The target is a DUF1840 domain-containing protein from Burkholderiales.

Target sequence: MLYKFKSKATGDLIMLEPQGRQILQIMGKEPSAKGIVLASEMPQAIKALQEAVVREEAELEAAQQATQDQAAQETAHKSSAHHISLRQRVVPFIDMLQRAHAENVDVVWGV

Starting minibinder sequence: DRDMAYYLIELVVLKLNTVNLLYAKSPKAKDFEKRVESLQEEQLRLAALGTEEGYEKVYNLYLKINRIIDDFAAAQ

Predicted structure:
């Protein structure tokens, strides 16, 4: 199942269900089948998403420093070969929110 | 494998989102989005089968969707 986020300001933005749920939870939204981000909520939503990215990157950096064994670092690197970061997911969504906020239109999903 | 299949599906999603935001005003954007969406739905169906044949078909669709995205972007 895909989340499809729509706004009059942009083209559609798509996320796989687990990643879409993560984004919604970061913004304080119910990870429901349908919903809305009001234009008035977008500054707070953007801040929450940016802070979540900063937090994840700090946690990853701390974990890498704690794992200074060269063999463990190589194993972690191989395990993350199929990894897409929160930053990669969030950047286009923040762009959508910024454009929608600038035009004072909402972002919706499930409709 | 399953991890690879879902990774490829998400890679397509990221590339598609960038192109959709970049070319939102293109008169061909709606037809492009509809075409890619049908292929993404097939990718998810194939991945859900949990078979090696299904995962191979997900990869083949990844290549096809990438070409469709690249062709659309080049035409703008």
């Amino acid at each position: 199942m895909l989340y499809k986020f729509k706004s009059k300001a942009t083209g559609d933005l798509i996320m796989l269900e687990p990643q879409g749920r993560q984004i919604l939870q970061i913004m304080g939204k119910e990870p429901s089948a349908k919903g809305i981000v009001l234009a008035s909520e977008m500054p707070q939503a953007i801040k929450a998403l940016q802070e979540a990215v900063v937090r994840e990157e700090a946690e990853l950096e701390a974990a890498q420093q704690a794992t200074q064994d060269q063999a463990a670092q190589e194993t972690a690197h191989k395990s993350s070969a199929h990894h897409i970061s929160l930053r990669q997911r969030v950047v286009p969504f923040i762009d959508m929110l910024q454009r929608a906020h600038a035009e004072n239109v909402d972002v919706v999903w499930g409709v | 494998d399953r991890d690879m299949a879902y990774y490829l599906i998400e890679l397509v999603v990221l590339k598609l989102n960038t192109v959709n935001l970049l070319y939102a005003k293109s008169p061909k954007a709606k037809d492009f989005e509809k075409r890619v969406e049908s292929l993404q739905e097939e990718q998810l169906r194939l991945a859900a089968l949990g078979t090696e044949e299904g995962y191979e078909k997900v990869y083949n669709l990844y290549l096809k969707i990438n070409r469709i995205i690249d062709d659309f972007a080049a035409a703008q």

All structures here are predicted, and every effect on binding is judged from the scoring of those modelled interfaces rather than measured.

## Round 1: positions 13 and 24

Problem: What does V13I+A24E do in the binder's first helix and the loop after it?

Solution: Predicted binding is about unchanged, so the starting design remains the current lead. I13 keeps valine's contact with target I14 and also reaches target L16. E24 stays against target T10 and adds a salt bridge to target R99. Binder N17 loses its packing against target I14, which may offset these gains.

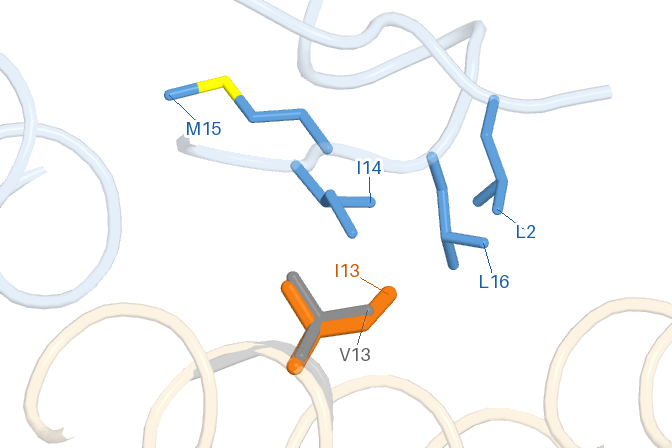
V13I is shown near target I14 and L16, with the old side chain gray, the new one orange and target residues blue. In every panel, a dashed line is a polar contact in that particular model; the discussion ignores those that don't recur across predictions.

## Round 2: positions 20, 33 and 37

Problem: How does N20E+E33I+E37L, spanning the first two helices, fare?

Solution: It underperforms in silico and is dropped. E20 retains asparagine's hydrogen bond to the backbone of target D12 but brings a like charge close to it. I33 makes no stable contact, and L37 trades a salt bridge with target K4 for contact with target I14. Binder L21 also loses target T10, D95 and M96, so several causes are plausible.

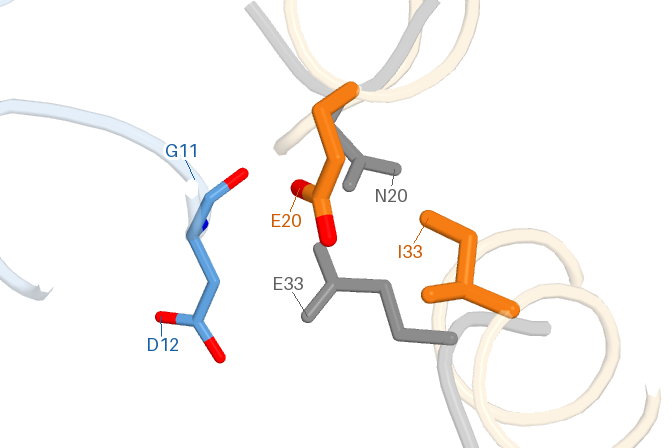
N20E and E33I appear beside target G11 and D12.

## Round 3: positions 9 and 37

Problem: What happens when I9K+E37R puts a positive charge on each of these helices?

Solution: The pair is predicted to impair binding severely and is discarded. In the current lead, I9 rests against target L16 and E37 pairs with target K4. The variant cannot be placed reliably, so a lost hydrophobic contact and repulsion from that lysine are only possible explanations.

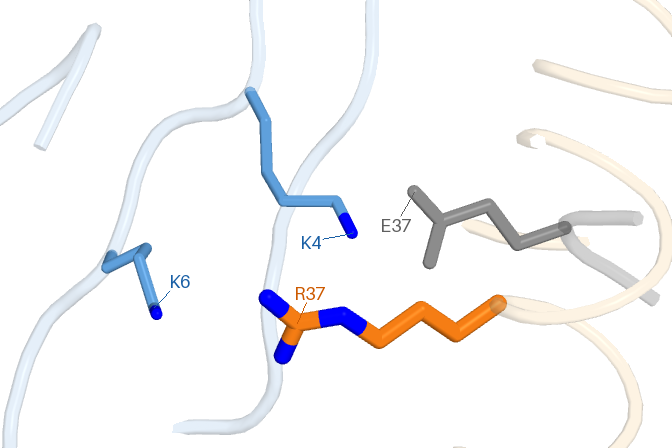
E37R is drawn with target K4 and K6.

## Round 4: positions 16 and 24

Problem: What comes of adding rings to the first helix and loop with L16F+A24H?

Solution: This variant is superior by the score and becomes the current lead. F16 lies against target I14, which leucine only grazes. H24 keeps contact with target T10 and adds a hydrogen bond to the backbone of target A9. Either larger side chain could account for the gain. Elsewhere, binder E33 and L44 gain contacts with target D12 and M1, respectively, while binder N17 and L21 lose some packing.

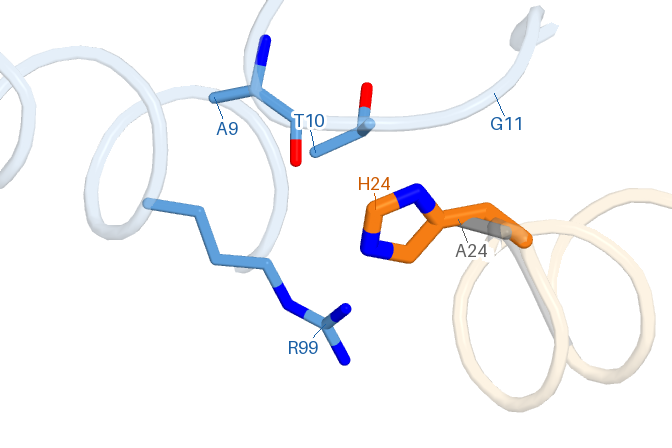
A24H is shown with target A9, T10, G11 and R99.

## Round 5: positions 10 and 21

Problem: How does the first helix respond to E10S+L21Y?

Solution: The combination is computed to be strongly unfavorable and is not kept. The short, neutral S10 loses glutamate's salt bridge to target R89 and its close fit against target Q19 and I84. Y21 contacts target D95 and R99, hydrogen bonding to the latter, but gives up target T10 and P92. Either set of losses could matter.

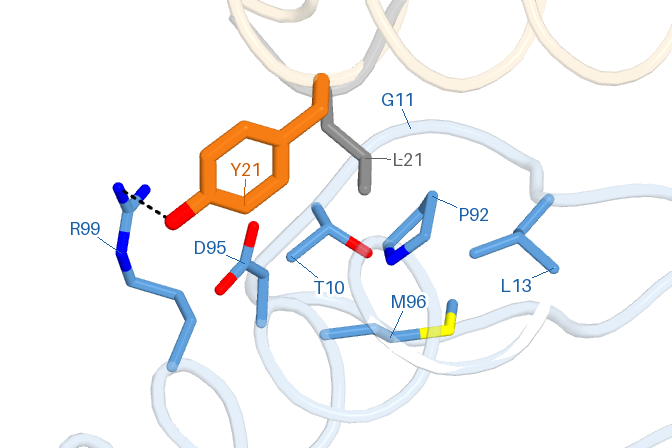
L21Y appears among target T10, P92, D95, M96 and R99.

## Round 6: position 37

Problem: What does E37I alone do in the second helix?

Solution: It is predicted to boost binding and joins the current lead. Glutamate forms a salt bridge with target K4 but also sits near the acidic target D12. Isoleucine gives up both charge interactions and preserves contact with target I14, while binder L21 regains target M96. Less repulsion and a better hydrophobic match probably outweigh the lost bridge.

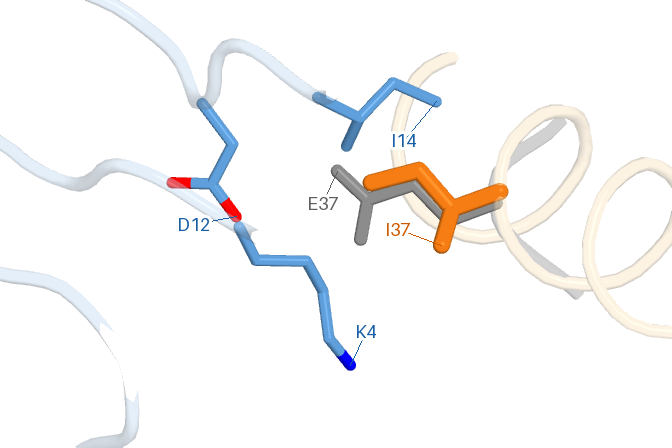
E37I is drawn beside target K4, D12 and I14.

## Round 7: positions 10, 17 and 37

Problem: What is the effect of E10A+N17D+I37G across both contacting helices?

Solution: It is far inferior by the score, and the current lead stands. The replacements remove the side chains that pair with target R89 (E10), hydrogen bond to the backbone of target I14 (N17) and lie against that same residue (I37). No dependable bound arrangement emerges, so the new contacts are unknown.

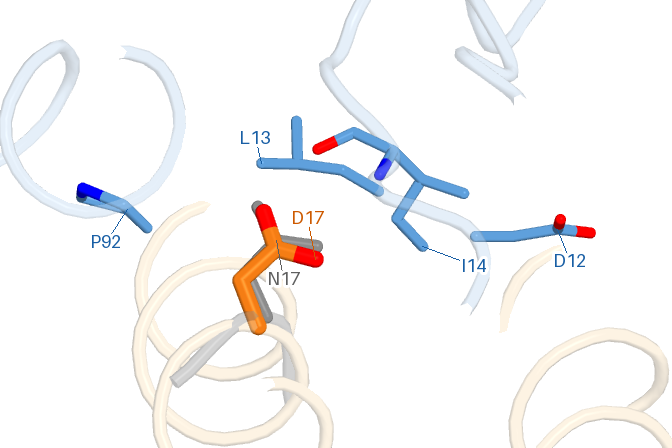
N17D, with the variant laid onto the earlier design's pose, is shown near target L13, I14 and P92.

## Round 8: positions 10 and 17

Problem: How does E10L+N17M, which makes the first helix more hydrophobic, compare?

Solution: It is predicted to diminish binding sharply and is set aside. Leucine cannot reproduce the salt bridge to target R89, nor methionine the amide's hydrogen bond to target I14. This suggests that polar groups matter here, although the variant's placement is too uncertain to show its contacts.

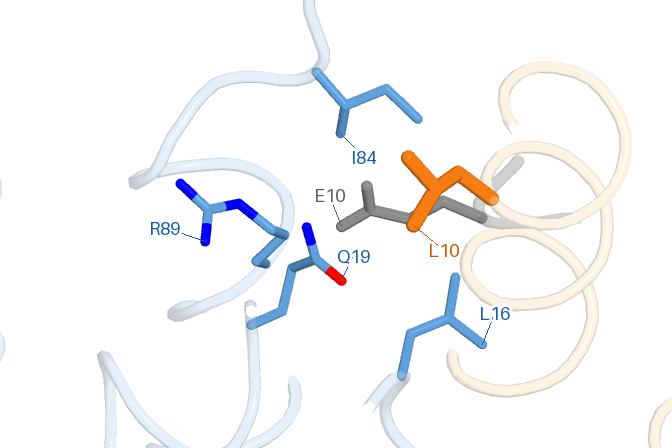
E10L appears with target L16, Q19, I84 and R89.

## Round 9: positions 3 and 13

Problem: What follows from D3R+V13A in the first helix?

Solution: The variant outperforms the current lead in silico and takes its place. Binder position 3 has no lasting target contact before or after, and A13 still meets target I14. Binder E10 gains target L16, and binder N17 again fits against target I14. The smaller alanine may let the helix settle better, but its effect is not separated from the charge reversal.

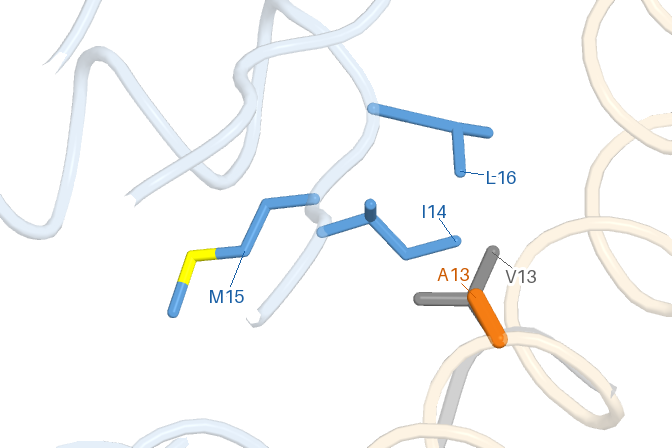
V13A is shown beside target I14, M15 and L16.

## Round 10: positions 7 and 24

Problem: What happens when Y7V+H24S removes rings from the first helix and loop?

Solution: The computed effect is roughly neutral, and neither replacement is kept. V7 only brushes target H82 and I84, where tyrosine fits closely. S24 stays against target T10 without the hydrogen bond to target A9. A new contact between binder L14 and target R89 may partly compensate.

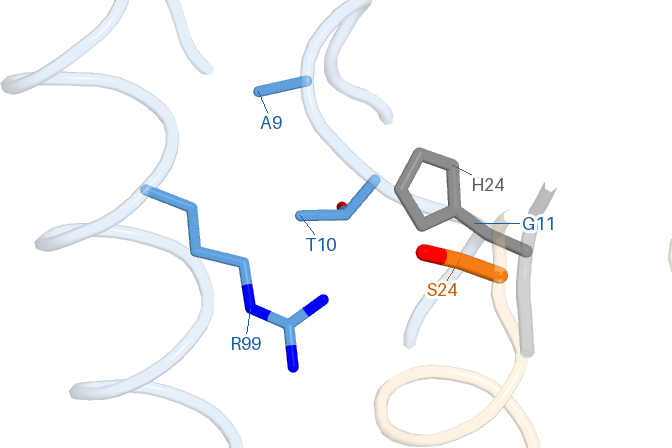
H24S is drawn near target A9, T10 and G11.

## Round 11: position 33

Problem: Does E33S in the second helix make a difference?

Solution: By the score it is about level with the current lead, which stays. Glutamate touches target D12 and hydrogen bonds to its backbone, at the cost of bringing like charges together. Serine does none of this, so the lost attraction and relieved repulsion may cancel.

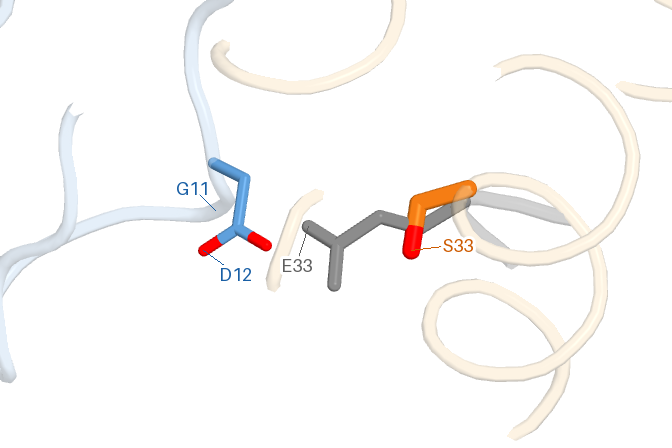
E33S appears next to target G11 and D12.

## Round 12: position 17

Problem: What does N17A do on its own in the first helix?

Solution: It is predicted to impair binding, so N17 is retained. Alanine still touches target L13 and P92 but loses both the packing and the backbone hydrogen bond with target I14. Binder A13 loses that residue too. The asparagine amide therefore seems to help hold the helix against the target strand.

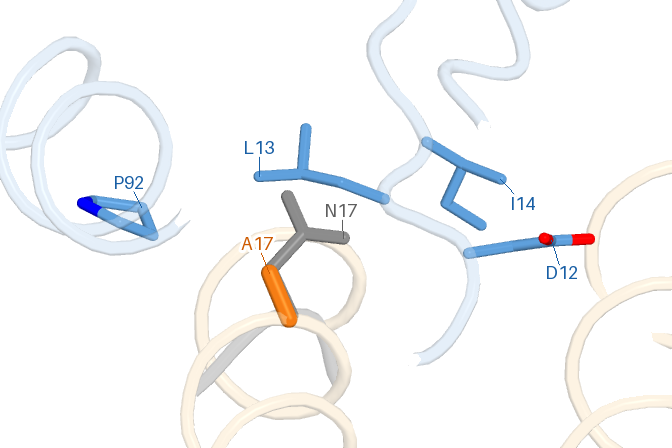
N17A is shown among target L13, I14 and P92.

## Round 13: position 7

Problem: How does Y7D, early in the first helix, fare?

Solution: Predicted binding hardly moves, and the current lead keeps Y7. Aspartate only skims tyrosine's partners, target H82 and I84, and binder M4 loses target H82. These contacts with the target loop apparently contribute little.

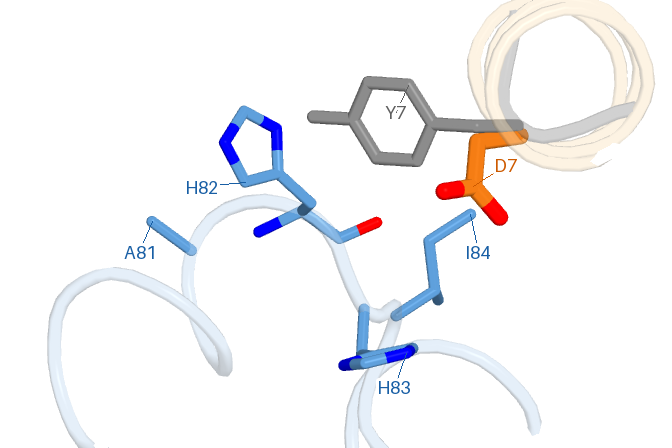
Y7D is drawn with target H82, H83 and I84.

## Round 14: positions 3 and 17

Problem: What results from R3V+N17F in the first helix?

Solution: The pair underperforms by a wide margin in silico and is dropped. V3 makes only a glancing contact with target H82. F17 lies against target D12, L13 and P92 but lacks the hydrogen bond to target I14. Binder L14 loses target Q88, and binder L21 shifts from target P92 and M96 toward R99, suggesting that the bulky ring disturbs its neighbors.

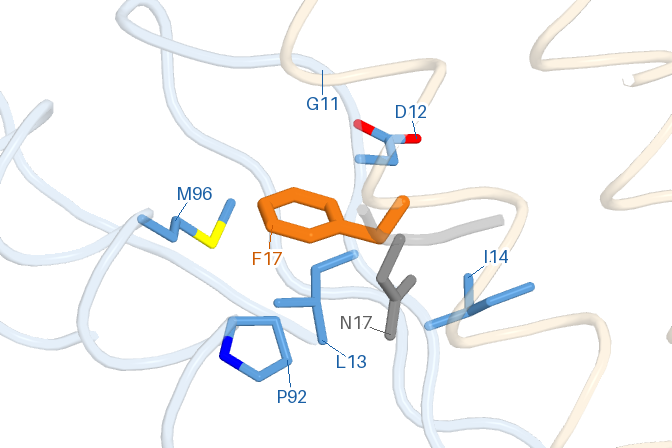
N17F appears among target D12, L13, I14 and P92.

## Round 15: positions 7, 33 and 35

Problem: How does Y7F+E33S+R35E, spread over two helices, compare?

Solution: It performs much like the current lead in silico and is not adopted. F7 keeps target H82 and I84 and adds H83. S33 lets go of target D12, and binder position 35 has no stable target contact with either charge. This agrees with the tolerance already seen at positions 7 and 33.

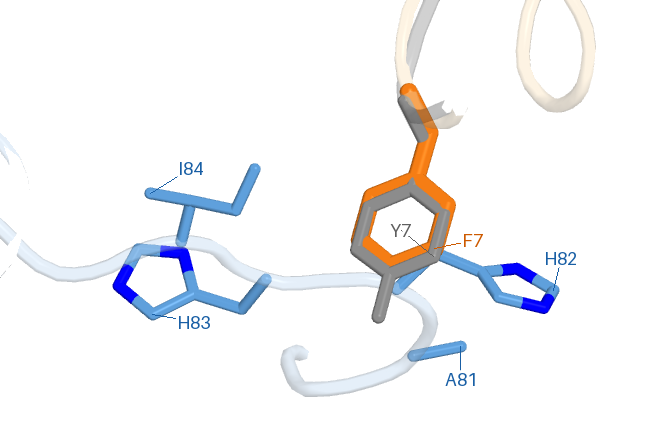
Y7F is shown beside target H82, H83 and I84.

## Round 16: positions 7, 22 and 37

Problem: What does Y7I+L22D+I37Y do across the same helices?

Solution: It is computed to be unfavorable, leaving the current lead in place. I7 preserves contact with target H82 and I84, and D22 turns a faint contact with target R99 into a salt bridge. However, Y37 leaves target I14 for L2 and K4. Binder N17 also loses packing with target I14, and binder H24 its hydrogen bond to target A9. These losses may outweigh the new bridge.

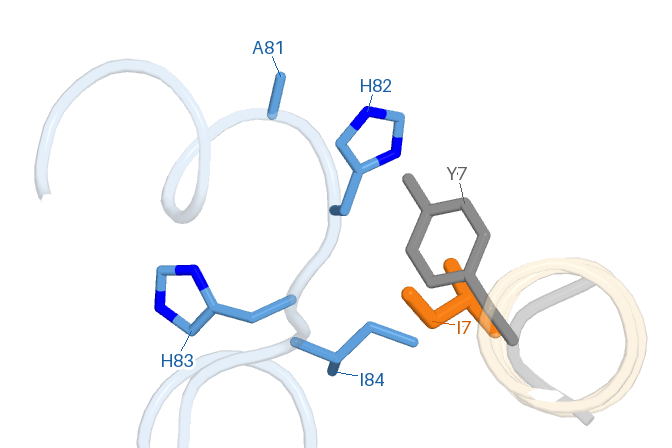
Y7I is drawn near target H82, H83 and I84.

## Round 17: positions 33 and 37

Problem: How does the second helix respond to E33F+I37M?

Solution: The pair is predicted to diminish binding greatly and is discarded. F33 spreads over target K4, D12 and I14 but loses the backbone hydrogen bond to D12. M37 contacts target L2 instead of I14, and binder L21 loses target M96. Since E33S gives up the same hydrogen bond harmlessly, the ring's bulk or the change at position 37 is a likelier cause.

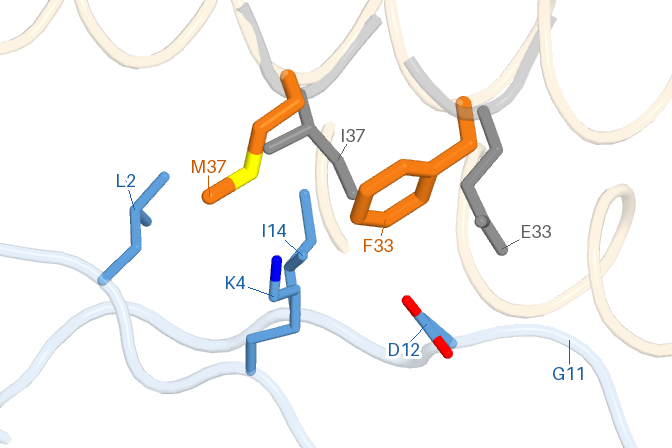
E33F and I37M appear with target L2, K4, D12 and I14.

## Round 18: positions 10, 16 and 20

Problem: What is the effect of E10F+F16M+N20T along the first helix?

Solution: The variant is markedly inferior by the score and is not carried forward. F10 touches target Q19, I84 and R89 but cannot form the salt bridge. M16 maintains contact with target I14, while T20 meets target G11 and loses the hydrogen bond to target D12. Although binder L14 and L21 gain contacts, extra packing seems a poor substitute for these polar links.

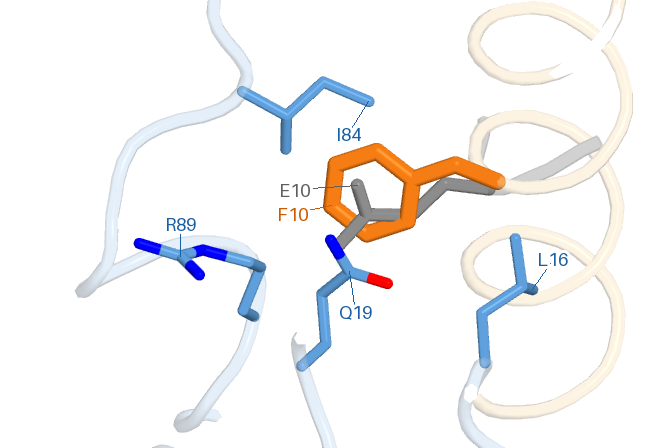
E10F is shown among target L16, Q19, I84 and R89.

## Round 19: positions 1, 24 and 40

Problem: What does D1S+H24F+Q40V do at the N-terminus, loop and second helix?

Solution: It is predicted to improve binding and becomes the current lead. F24 exchanges histidine's hydrogen bond for broader contact along target A9, T10 and G11. V40 fits against target L2 and I14, whereas glutamine scarcely reaches the latter. Position 1 has no stable target contact either way, so the hydrophobic replacements are the likelier contributors, though neither is tested alone.

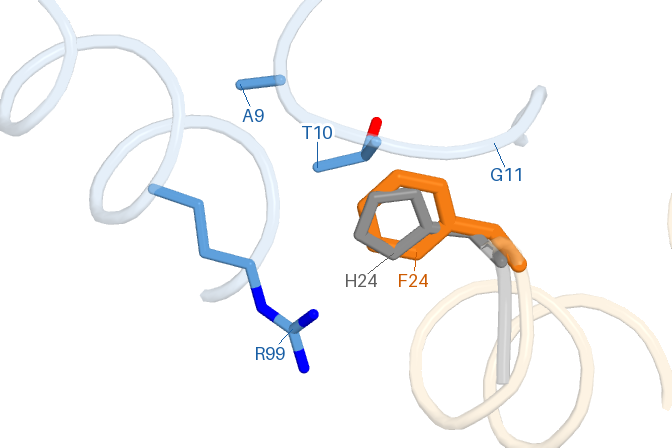
H24F is drawn beside target A9, T10 and G11.

## The overall best design

The best design carries D1S+D3R+V13A+L16F+A24F+E37I+Q40V. It is far superior to the start by the score, and its interface is predicted with confidence.

Final sequence: SRRMAYYLIELVALKFNTVNLLYFKSPKAKDFEKRVISLVEEQLRLAALGTEEGYEKVYNLYLKINRIIDDFAAAQ

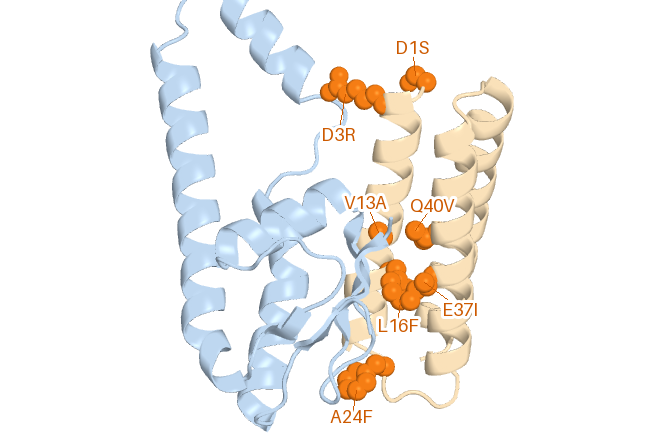
The whole final complex shows the target in pale blue, the binder in pale orange and side chains that differ from the start as orange spheres.

The predictions favor a first helix with specific polar anchors: E10 pairing with target R89, N17 hydrogen bonding to the backbone of target I14, and N20 to that of target D12. Every variant that replaces one of them ranks lower, though only N17 is tested alone.

Around these anchors, they favor hydrophobic side chains of suitable size. A small A13, an aromatic F16 and the branched I37 and V40 surround target I14. Binder I9 meets target L16, L21 lies against target T10, P92 and M96, and a ring at position 24 covers the target loop from A9 to G11. Binder position 7 is permissive, and position 33 accepts serine.

The predictions argue against trading the polar anchors for bulk or accepting lost packing for a salt bridge to target R99. On the evidence of combined replacements, they also disfavor positive charges at binder positions 9 and 37, a second acid near target D12, and large side chains at 33 and 37 that leave position 37 out of contact with target I14.